The target is the DUF3224 domain-containing protein from Actinomycetota, and the binder is a nanobody; residues are numbered sequentially along each chain.

Target sequence: MPSLAKSSFTIDNRDNTPVEWNGGPMTRARWTKTFTGELTGTSVVELILLGPDGDGPAIYLGVERFDCELAGRKGGFLLIHSASMLGEAHEASWTIVPGSGTGELAGLSGRGEITPEHDLILHYDLEE

Starting binder sequence: EVQLVESGGGLVQAGGSLRLSCVASGITSGLLAMAWYRQPPGNERDWVATIRGTKLYYADSVKGRFTVSRDNAKNTLYLQMNSLEPEDTATYYCWDFFEQIWGQGTLVTVSS

A model of the two together, with the target as the first chain:
């Protein structure tokens, strides 16, 4: 059964740069975060924020690199963010990239979600 | 610091109207993709309305009664709620897609 880790975070810096894109407004962004709770540490996320273009969706893509301690294990991993918004539904996923775990987090896999209270919940497996 | 703060909730009789505000601070996205949600007591958070660019979307339960608008000069998203019904009772939240943040909510109570 996957393990669960709940952590609060702050976004310590938002470095947003508008870029030219022939498909609507586009922002390249780099955010840094600090986590407390069952995951402690920091992360940096590189983002592409796109749209809307006319009737098209709003799109959020990112790769986030963690340097952390998770359940007493020190290491790092990558989390891919993928979200889009149209009307009622938005599609969103946060995926721990298989093979990205380092140190004591080697073999980490799973997914994440953000709660309305601004917490990160990881649903993860750690295999050797 | 990026923050969304809702206000304008309160007690209102059925058939009445309220206007909710969501004031954004620290937002650089221009309020281009935002939504209103509501959480009735003891229930999950339900989608109410979305503004994306110039497009407006509404849940079937609020169509014709609720209107979303924004004022970029004031960094504020609005929800105009008319013909309120007791089933509209909920805590109302705004959400920004690009910043991936929620407000803390404002309570609306519709009495019969």

Every structure and every effect described here was computed from modelled interfaces; none was measured in an experiment.

What happens when L31V trims a leucine in the binder's CDR1 to the smaller valine?

Prediction: The mutant performs about as well as the parent in silico, so the starting design remains the parent. Leu31 has no lasting contact with the target, whereas Val31 rests against the target's Pro25, Gly51 and Pro52. The substitution keeps the side chain nonpolar, which suits these neighbors, but the new contacts bring no clear predicted gain.

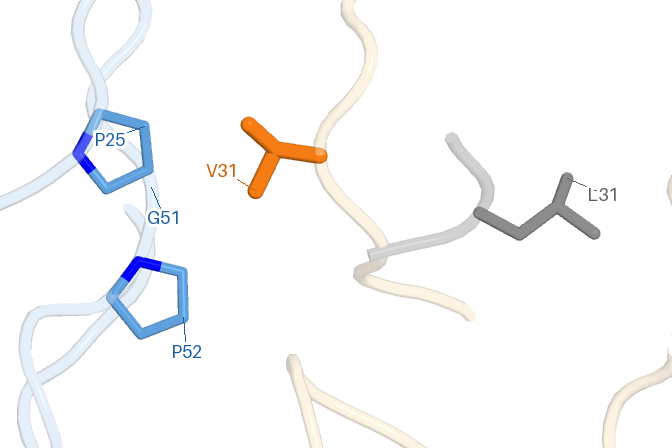
L31V in close-up, with the old side chain gray, the new one orange and the target's Pro25, Gly51 and Pro52 blue. Throughout, dashed lines are the polar contacts of just the one model drawn; a bond that most other predictions lack is treated as absent in the text.

What if T28R puts a positive charge in CDR1 while F98Y adds a hydroxyl to an aromatic ring in CDR3?

Prediction: Predicted affinity is essentially unchanged, and the parent stays as it was. At position 28, a hydrogen bond from the binder's Thr28 to the target's Asn16 disappears, and Arg28 only grazes Thr27. At position 98, Phe98 lies against the target's Leu49, Leu50, Gly51 and Ala58; Tyr98 keeps all four, adds Pro52, and hydrogen-bonds to the backbone of Leu50 and Gly51. The binder's Tyr57 also loses its contact with Leu86. A loss at one site may be offsetting a gain at the other, but the pair cannot show this.

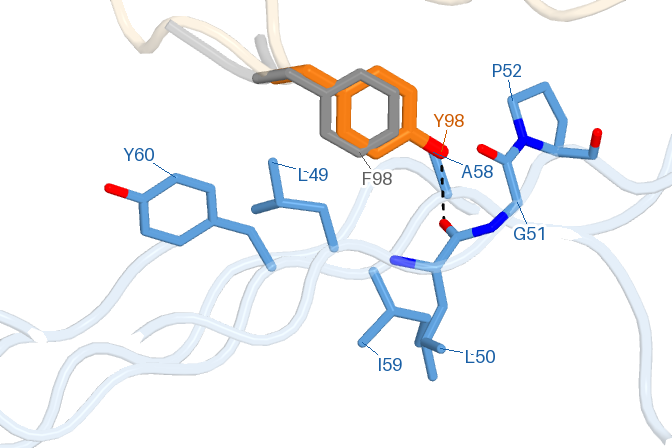
F98Y in close-up, with the target's Leu49, Leu50, Gly51, Pro52, Ala58, Ile59 and Tyr60.

Does Q100E, which exchanges a neutral amide in CDR3 for a negatively charged carboxylate, change the outcome?

Prediction: The mutant outperforms the parent in silico and becomes the new parent. Gln100 merely leans on the target's Tyr60. Glu100 hydrogen-bonds to Tyr60 and also reaches Trp94, while the neighboring Phe98 gains contact with Tyr60. Since this is a single substitution, the predicted gain belongs to it; the likely reason is that the charged group supports a polar contact the amide lacks.

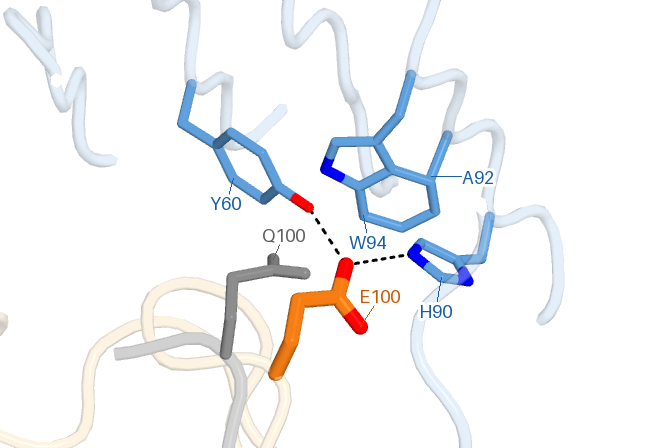
Q100E in close-up, with the target's Tyr60, His90, Ala92 and Trp94.

With Glu100 in place, what follows from T50S in CDR2 plus E99N in CDR3?

Prediction: Predicted affinity decreases sharply, and the parent is kept. Glu99 forms a salt bridge with the target's Arg14, lies against Trp31, and hydrogen-bonds through its own backbone to His118. Asn99 keeps only slight contact with Arg14 and Trp31. Meanwhile Thr50, which touches Met85 and Gly87 and hydrogen-bonds to the backbone of Gly87, gives way to a serine with only faint contact there. Losing the negative charge opposite Arg14 is a plausible cause, though the share owed to each substitution is unknown.

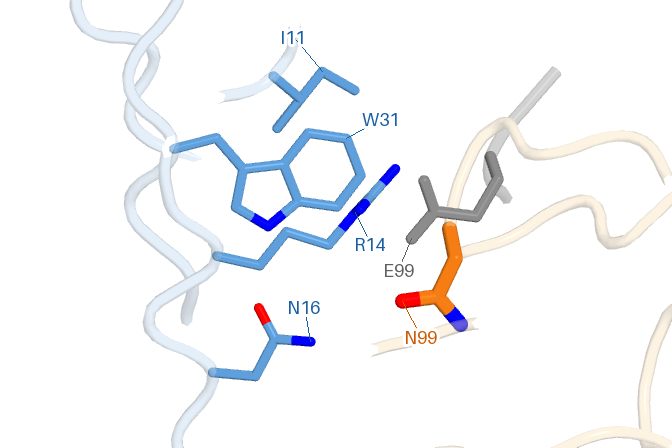
E99N in close-up, with the target's Ile11, Arg14, Asn16 and Trp31.

F98Y returns, now beside Glu100 and joined by L32F in CDR1. How does L32F + F98Y fare?

Prediction: This mutant outperforms the parent in silico, and both substitutions carry forward. Tyr98 stays against the target's Leu49 and Leu50 and hydrogen-bonds to the backbone of Leu50, though it gives up Phe98's contacts with Gly51, Ala58 and Tyr60. Leu32 touches Pro52, but Phe32 has no lasting target contact. Nearby, the backbone of Ser29 gains a hydrogen bond to Thr27, and Leu31 now meets Pro25 and Leu49. The tyrosine's polar contact may help, but the pair leaves the credit undivided.

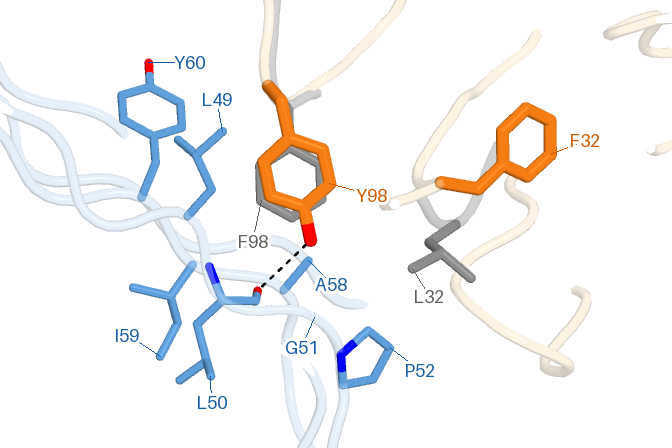
L32F and F98Y in close-up, with the target's Leu49, Leu50, Gly51, Pro52, Ala58, Ile59 and Tyr60.

Can position 100 take a positive charge? The test is M34Y + E100R, with the first substitution in CDR1 and the second in CDR3.

Prediction: The mutant underperforms the parent by a wide margin in silico, so the parent holds. Glu100 hydrogen-bonds to the target's Tyr60 and His90 and lies against Tyr60 and Trp94; Arg100 retains only the packing on Tyr60. Position 34 has slight contact with Met85 before and after. The binder's Trp95 loses Met85 and His90, and Phe97 loses His90, while Tyr98 gains Ala58. Reversing the charge probably removes the polar contacts Glu100 supplies, although M34Y may also contribute.

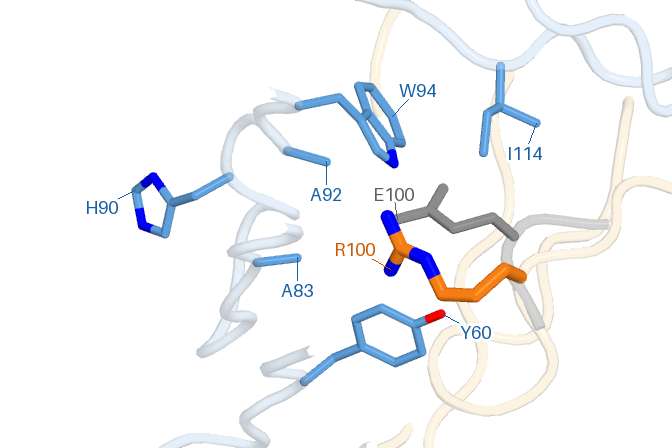
E100R in close-up, with the target's Tyr60, Ala83, His90, Ala92, Trp94 and Ile114.

L31V was tried in the starting design. Does it behave differently in the present parent?

Prediction: Again there is no meaningful change in predicted affinity, and Leu31 stays. Leucine touches the target's Pro25, Leu49 and Leu50; valine touches Pro25 and Gly51. Both are nonpolar, which probably explains why this patch accepts either.

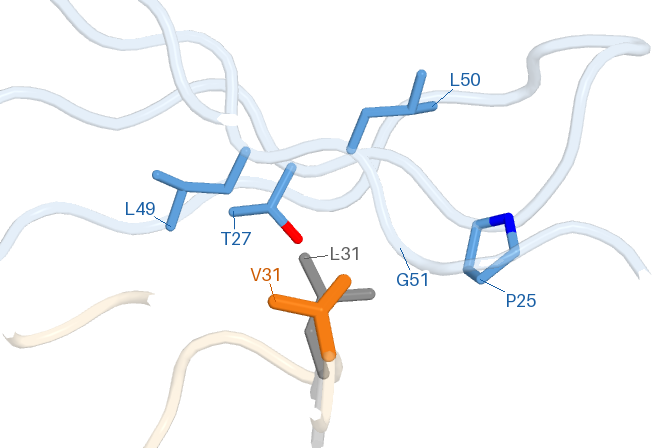
L31V in close-up, with the target's Pro25, Thr27, Leu49, Leu50 and Gly51.

What if two CDR3 side chains shrink together, as in Y98S + E100D?

Prediction: Predicted affinity falls steeply, and the parent is unchanged. In the parent, Tyr98 covers the target's Leu49 and Leu50 and hydrogen-bonds to the backbone of Leu50, while Glu100 engages Tyr60, His90 and Trp94. The model does not settle on a reliable placement for the mutant, so its new contacts cannot be read. Serine lacks the aromatic ring and aspartate is shorter than glutamate; either loss of reach could matter.

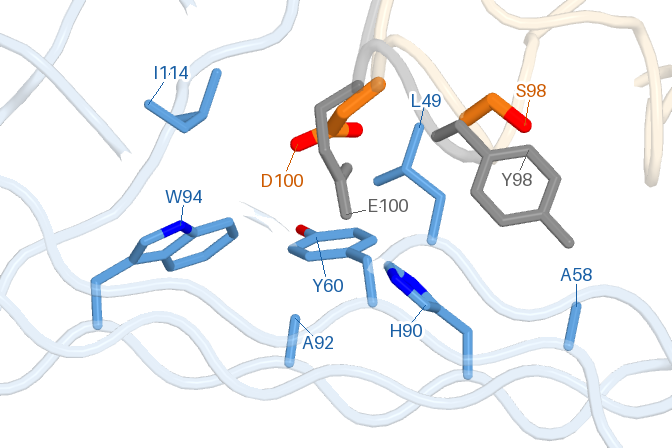
Y98S and E100D in close-up, laid onto the earlier design's pose, with the target's Leu49, Ala58, Tyr60, His90, Ala92, Trp94 and Ile114.

How does the interface respond to T28E + Y98G, a new negative charge in CDR1 and the removal of a whole side chain in CDR3?

Prediction: The mutant falls far behind the parent in silico and is not adopted. Thr28's hydrogen bond to the target's Asn16 is reduced to a glancing touch by Glu28. Gly98 abandons Leu49 and Leu50, as well as the hydrogen bond to the backbone of Leu50, and only brushes Trp31. The binder's whole placement shifts, costing Ser29's backbone bond to Thr27, Leu31's contact with Pro25 and Arg52's contact with Pro57. Glycine has no side chain to cover the leucines, a likely part of the loss, but T28E is not separated from it.

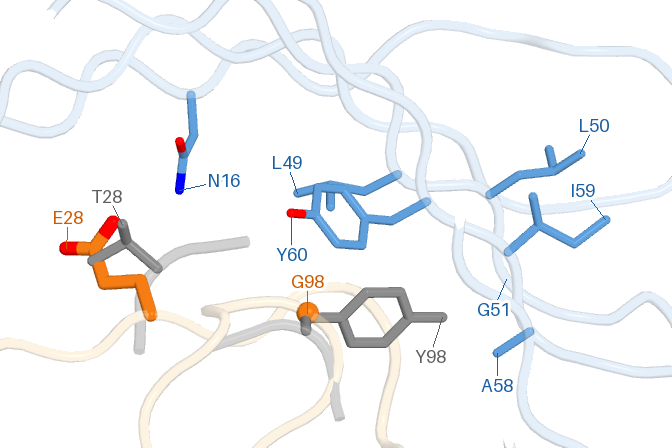
T28E and Y98G in close-up, with the target's Asn16, Leu49, Leu50, Gly51, Ala58, Ile59 and Tyr60.

Y98F + E100Q takes one hydroxyl and one negative charge out of CDR3. Are they missed?

Prediction: Predicted affinity drops substantially, and the parent remains. Phe98 still covers the target's Leu49 and Leu50 and adds Gly51 and Ala58, but it has no hydrogen bond to the backbone of Leu50. Gln100 keeps Tyr60 while losing Trp94 and both hydrogen bonds. Phe32 gains Pro52, whereas Ser29's backbone bond to Thr27 and Leu31's contacts with Pro25 and Leu49 vanish. Greater nonpolar contact evidently does not compensate here, perhaps because the lost polar contacts matter more.

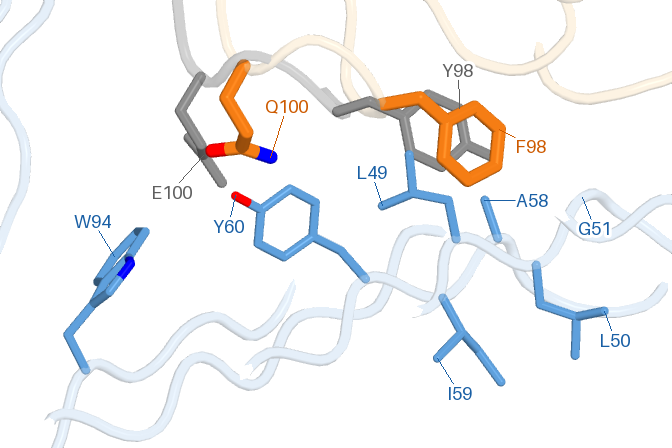
Y98F and E100Q in close-up, with the target's Leu49, Leu50, Gly51, Ala58, Ile59, Tyr60 and Trp94.

Would a larger aromatic ring serve at position 98? L31D + Y98W tests it alongside a charge in CDR1.

Prediction: The mutant underperforms the parent in silico, and neither substitution is kept. Trp98 covers the target's Leu49, Leu50, Gly51 and Ala58 but forms no hydrogen bond to the backbone of Leu50. Asp31 leaves Pro25 and both leucines, only skimming Gly51 and Pro52. Also gone are Ser29's backbone bond to Thr27, one of Arg52's bonds to the backbone of Leu86, and Lys55's contact with Asp55. A charged side chain is probably a poor match for the nonpolar patch around position 31, but the tryptophan's own effect stays unresolved.

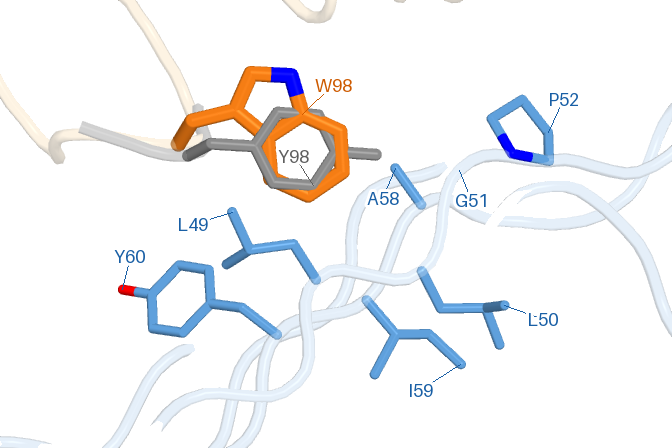
Y98W in close-up, with the target's Leu49, Leu50, Gly51, Pro52, Ala58, Ile59 and Tyr60.

What does G53N achieve by giving a bare CDR2 position a polar side chain?

Prediction: Predicted affinity holds steady, and the parent keeps Gly53. Glycine only skims the target's Pro52, while Asn53 lies firmly against it. The added contact is with a nonpolar residue and engages none of asparagine's polar character, which may be why it brings no visible benefit.

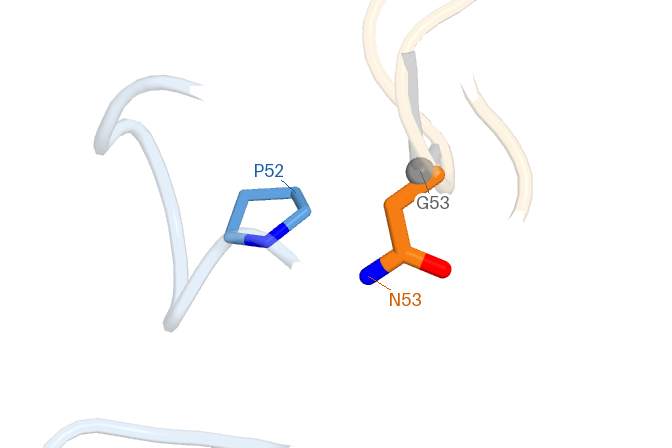
G53N in close-up, with the target's Pro52.

Next, K55Y in CDR2 and E100L in CDR3 replace two charged side chains. What is the effect of K55Y + E100L?

Prediction: The mutant is far weaker than the parent in silico, and the parent stands. Lys55 touches the target's Asp55 and forms a salt bridge with it; Tyr55 retains the touch but not the bridge. Leu100 lies against Trp31 and Tyr60, without Glu100's hydrogen bonds to Tyr60 and His90 or its contact with Trp94. New hydrogen bonds from Trp47 and Thr50 to the backbone of Glu88, and Phe32's contact with Pro52, do not rescue it. Ser29's backbone bond to Thr27 and Leu31's contacts with Pro25 and Leu49 are lost. Leucine cannot replace glutamate's polar contacts, a likely contributor, but K55Y is not isolated.

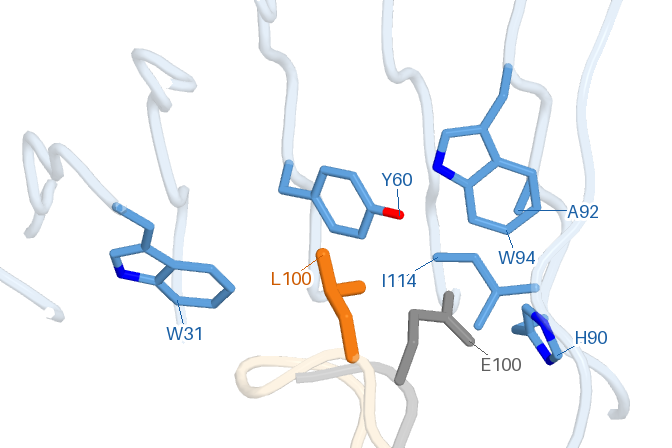
E100L in close-up, with the target's Trp31, Tyr60, His90, Ala92, Trp94 and Ile114.

L31V comes back once more, paired with Y57D in CDR2. What does L31V + Y57D do?

Prediction: Predicted affinity increases, and this mutant becomes the new parent. Val31 touches the target's Pro25, Leu49 and Gly51, while Asp57 stays against Gly87 just as Tyr57 does. Tyr98 gains a hydrogen bond to the backbone of Gly51. Against that, Arg52 loses Pro57 and its bond to the backbone of Leu86, and Lys55 loses its salt bridge with Asp55. L31V alone is neutral in this same parent, so Y57D, or its combination with Val31, probably brings the gain. The contacts do not explain how.

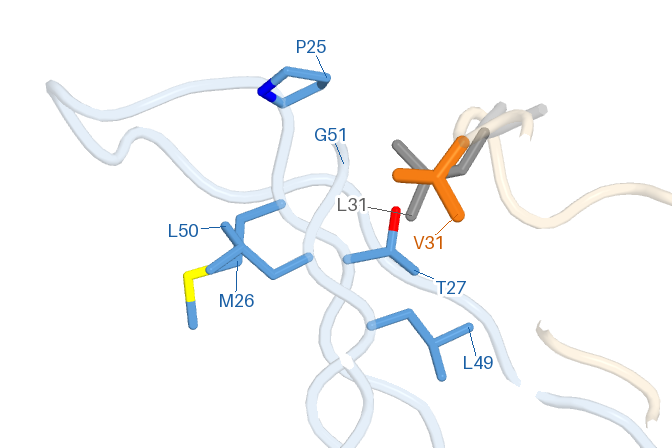
L31V in close-up, with the target's Pro25, Met26, Thr27, Leu49, Leu50 and Gly51.

Can a small nonpolar side chain stand in for Tyr98? The mutant is Y98V + E100Q, both in CDR3.

Prediction: The mutant underperforms in silico, and the parent is retained. Tyr98 covers the target's Leu49, Leu50 and Tyr60 and hydrogen-bonds to the backbone of Leu50 and Gly51; Val98 meets only Trp31 and Leu49. Gln100 keeps Trp94 but loses Tyr60 and the hydrogen bonds to Tyr60 and His90. Val31 trades Pro25 for Leu50. Valine is nonpolar but has neither a ring nor a hydroxyl, which plausibly adds to the cost of E100Q.

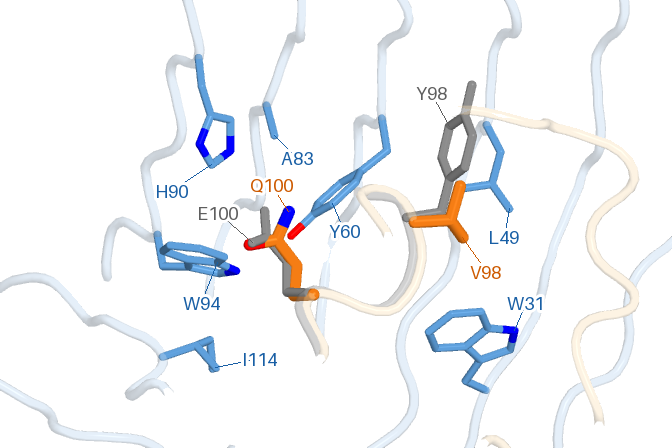
Y98V and E100Q in close-up, with the target's Trp31, Leu49, Tyr60, Ala83, His90, Trp94 and Ile114.

Finally, T28L removes a polar group from CDR1 and F97Y adds one in CDR3. Does T28L + F97Y help?

Prediction: Predicted affinity decreases severely, and the parent is unchanged. Thr28 hydrogen-bonds to the target's Asn16, and Phe97 sits among Ala58, Ile59, Tyr60, Ala83, Ser84, Met85 and His90. No dependable placement emerges for the mutant, so neither new side chain can be judged by its contacts. An added hydroxyl may suit Phe97's largely nonpolar surroundings poorly, but T28L could be equally responsible.

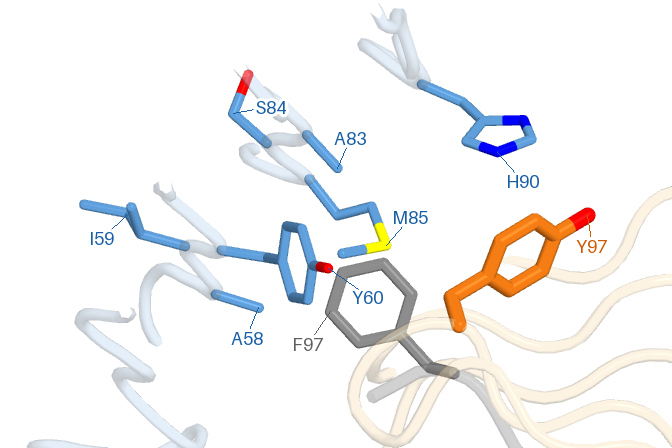
F97Y in close-up, with the target's Ala58, Ile59, Tyr60, Ala83, Ser84, Met85 and His90.

The best design is therefore the one carrying L31V, L32F, Y57D, F98Y and Q100E, and it outperforms the starting design by a large margin in silico.

Final binder sequence: EVQLVESGGGLVQAGGSLRLSCVASGITSGVFAMAWYRQPPGNERDWVATIRGTKLDYADSVKGRFTVSRDNAKNTLYLQMNSLEPEDTATYYCWDFYEEIWGQGTLVTVSS

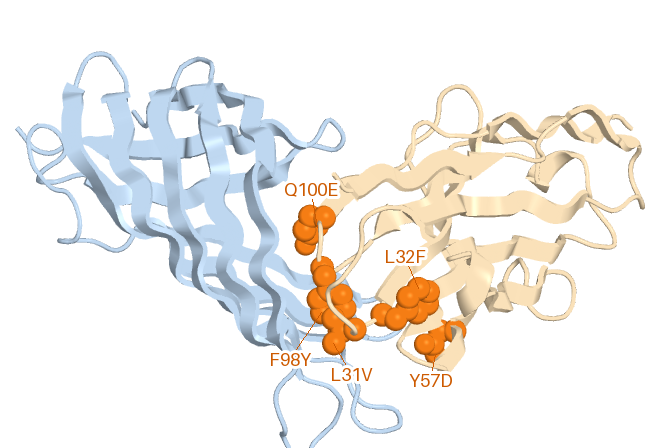
The whole final complex, with the target pale blue, the binder pale orange and the side chains that differ from the start shown as orange spheres.

What does this target want from a binder? The predictions favor a CDR3 that combines aromatic cover with well-placed polar groups. The clearest lesson is at position 100, where glutamate beats glutamine in a direct comparison and engages the target's Tyr60, His90 and Trp94. Mutants with arginine, aspartate, leucine or glutamine there all lose, though always alongside another substitution. At position 98, tyrosine is the favored choice: it covers Leu49 and Leu50 while hydrogen-bonding to the backbone nearby. Serine, glycine, valine, phenylalanine and tryptophan all appear in losing pairs, so their individual costs remain uncertain.

The predictions also favor keeping Glu99 opposite the target's Arg14, Phe97 in its mostly nonpolar surroundings, and Thr50 beside Gly87, each with the caution that its replacement was tested only in a pair. Position 31 accepts leucine or valine equally; a charge there is best avoided, though that too rests on a pair. Thr28 can keep its hydrogen bond to Asn16, since no replacement tried there shows a benefit. Asp57 is worth keeping even without a visible reason. Lys55's salt bridge with Asp55 seems dispensable, because the best design lacks it, but that does not make K55Y safe. Above all, more contact is not automatically better: Asn53 gains a neighbor without any predicted improvement, and Phe98 touches more residues than Tyr98 in a mutant that does far worse.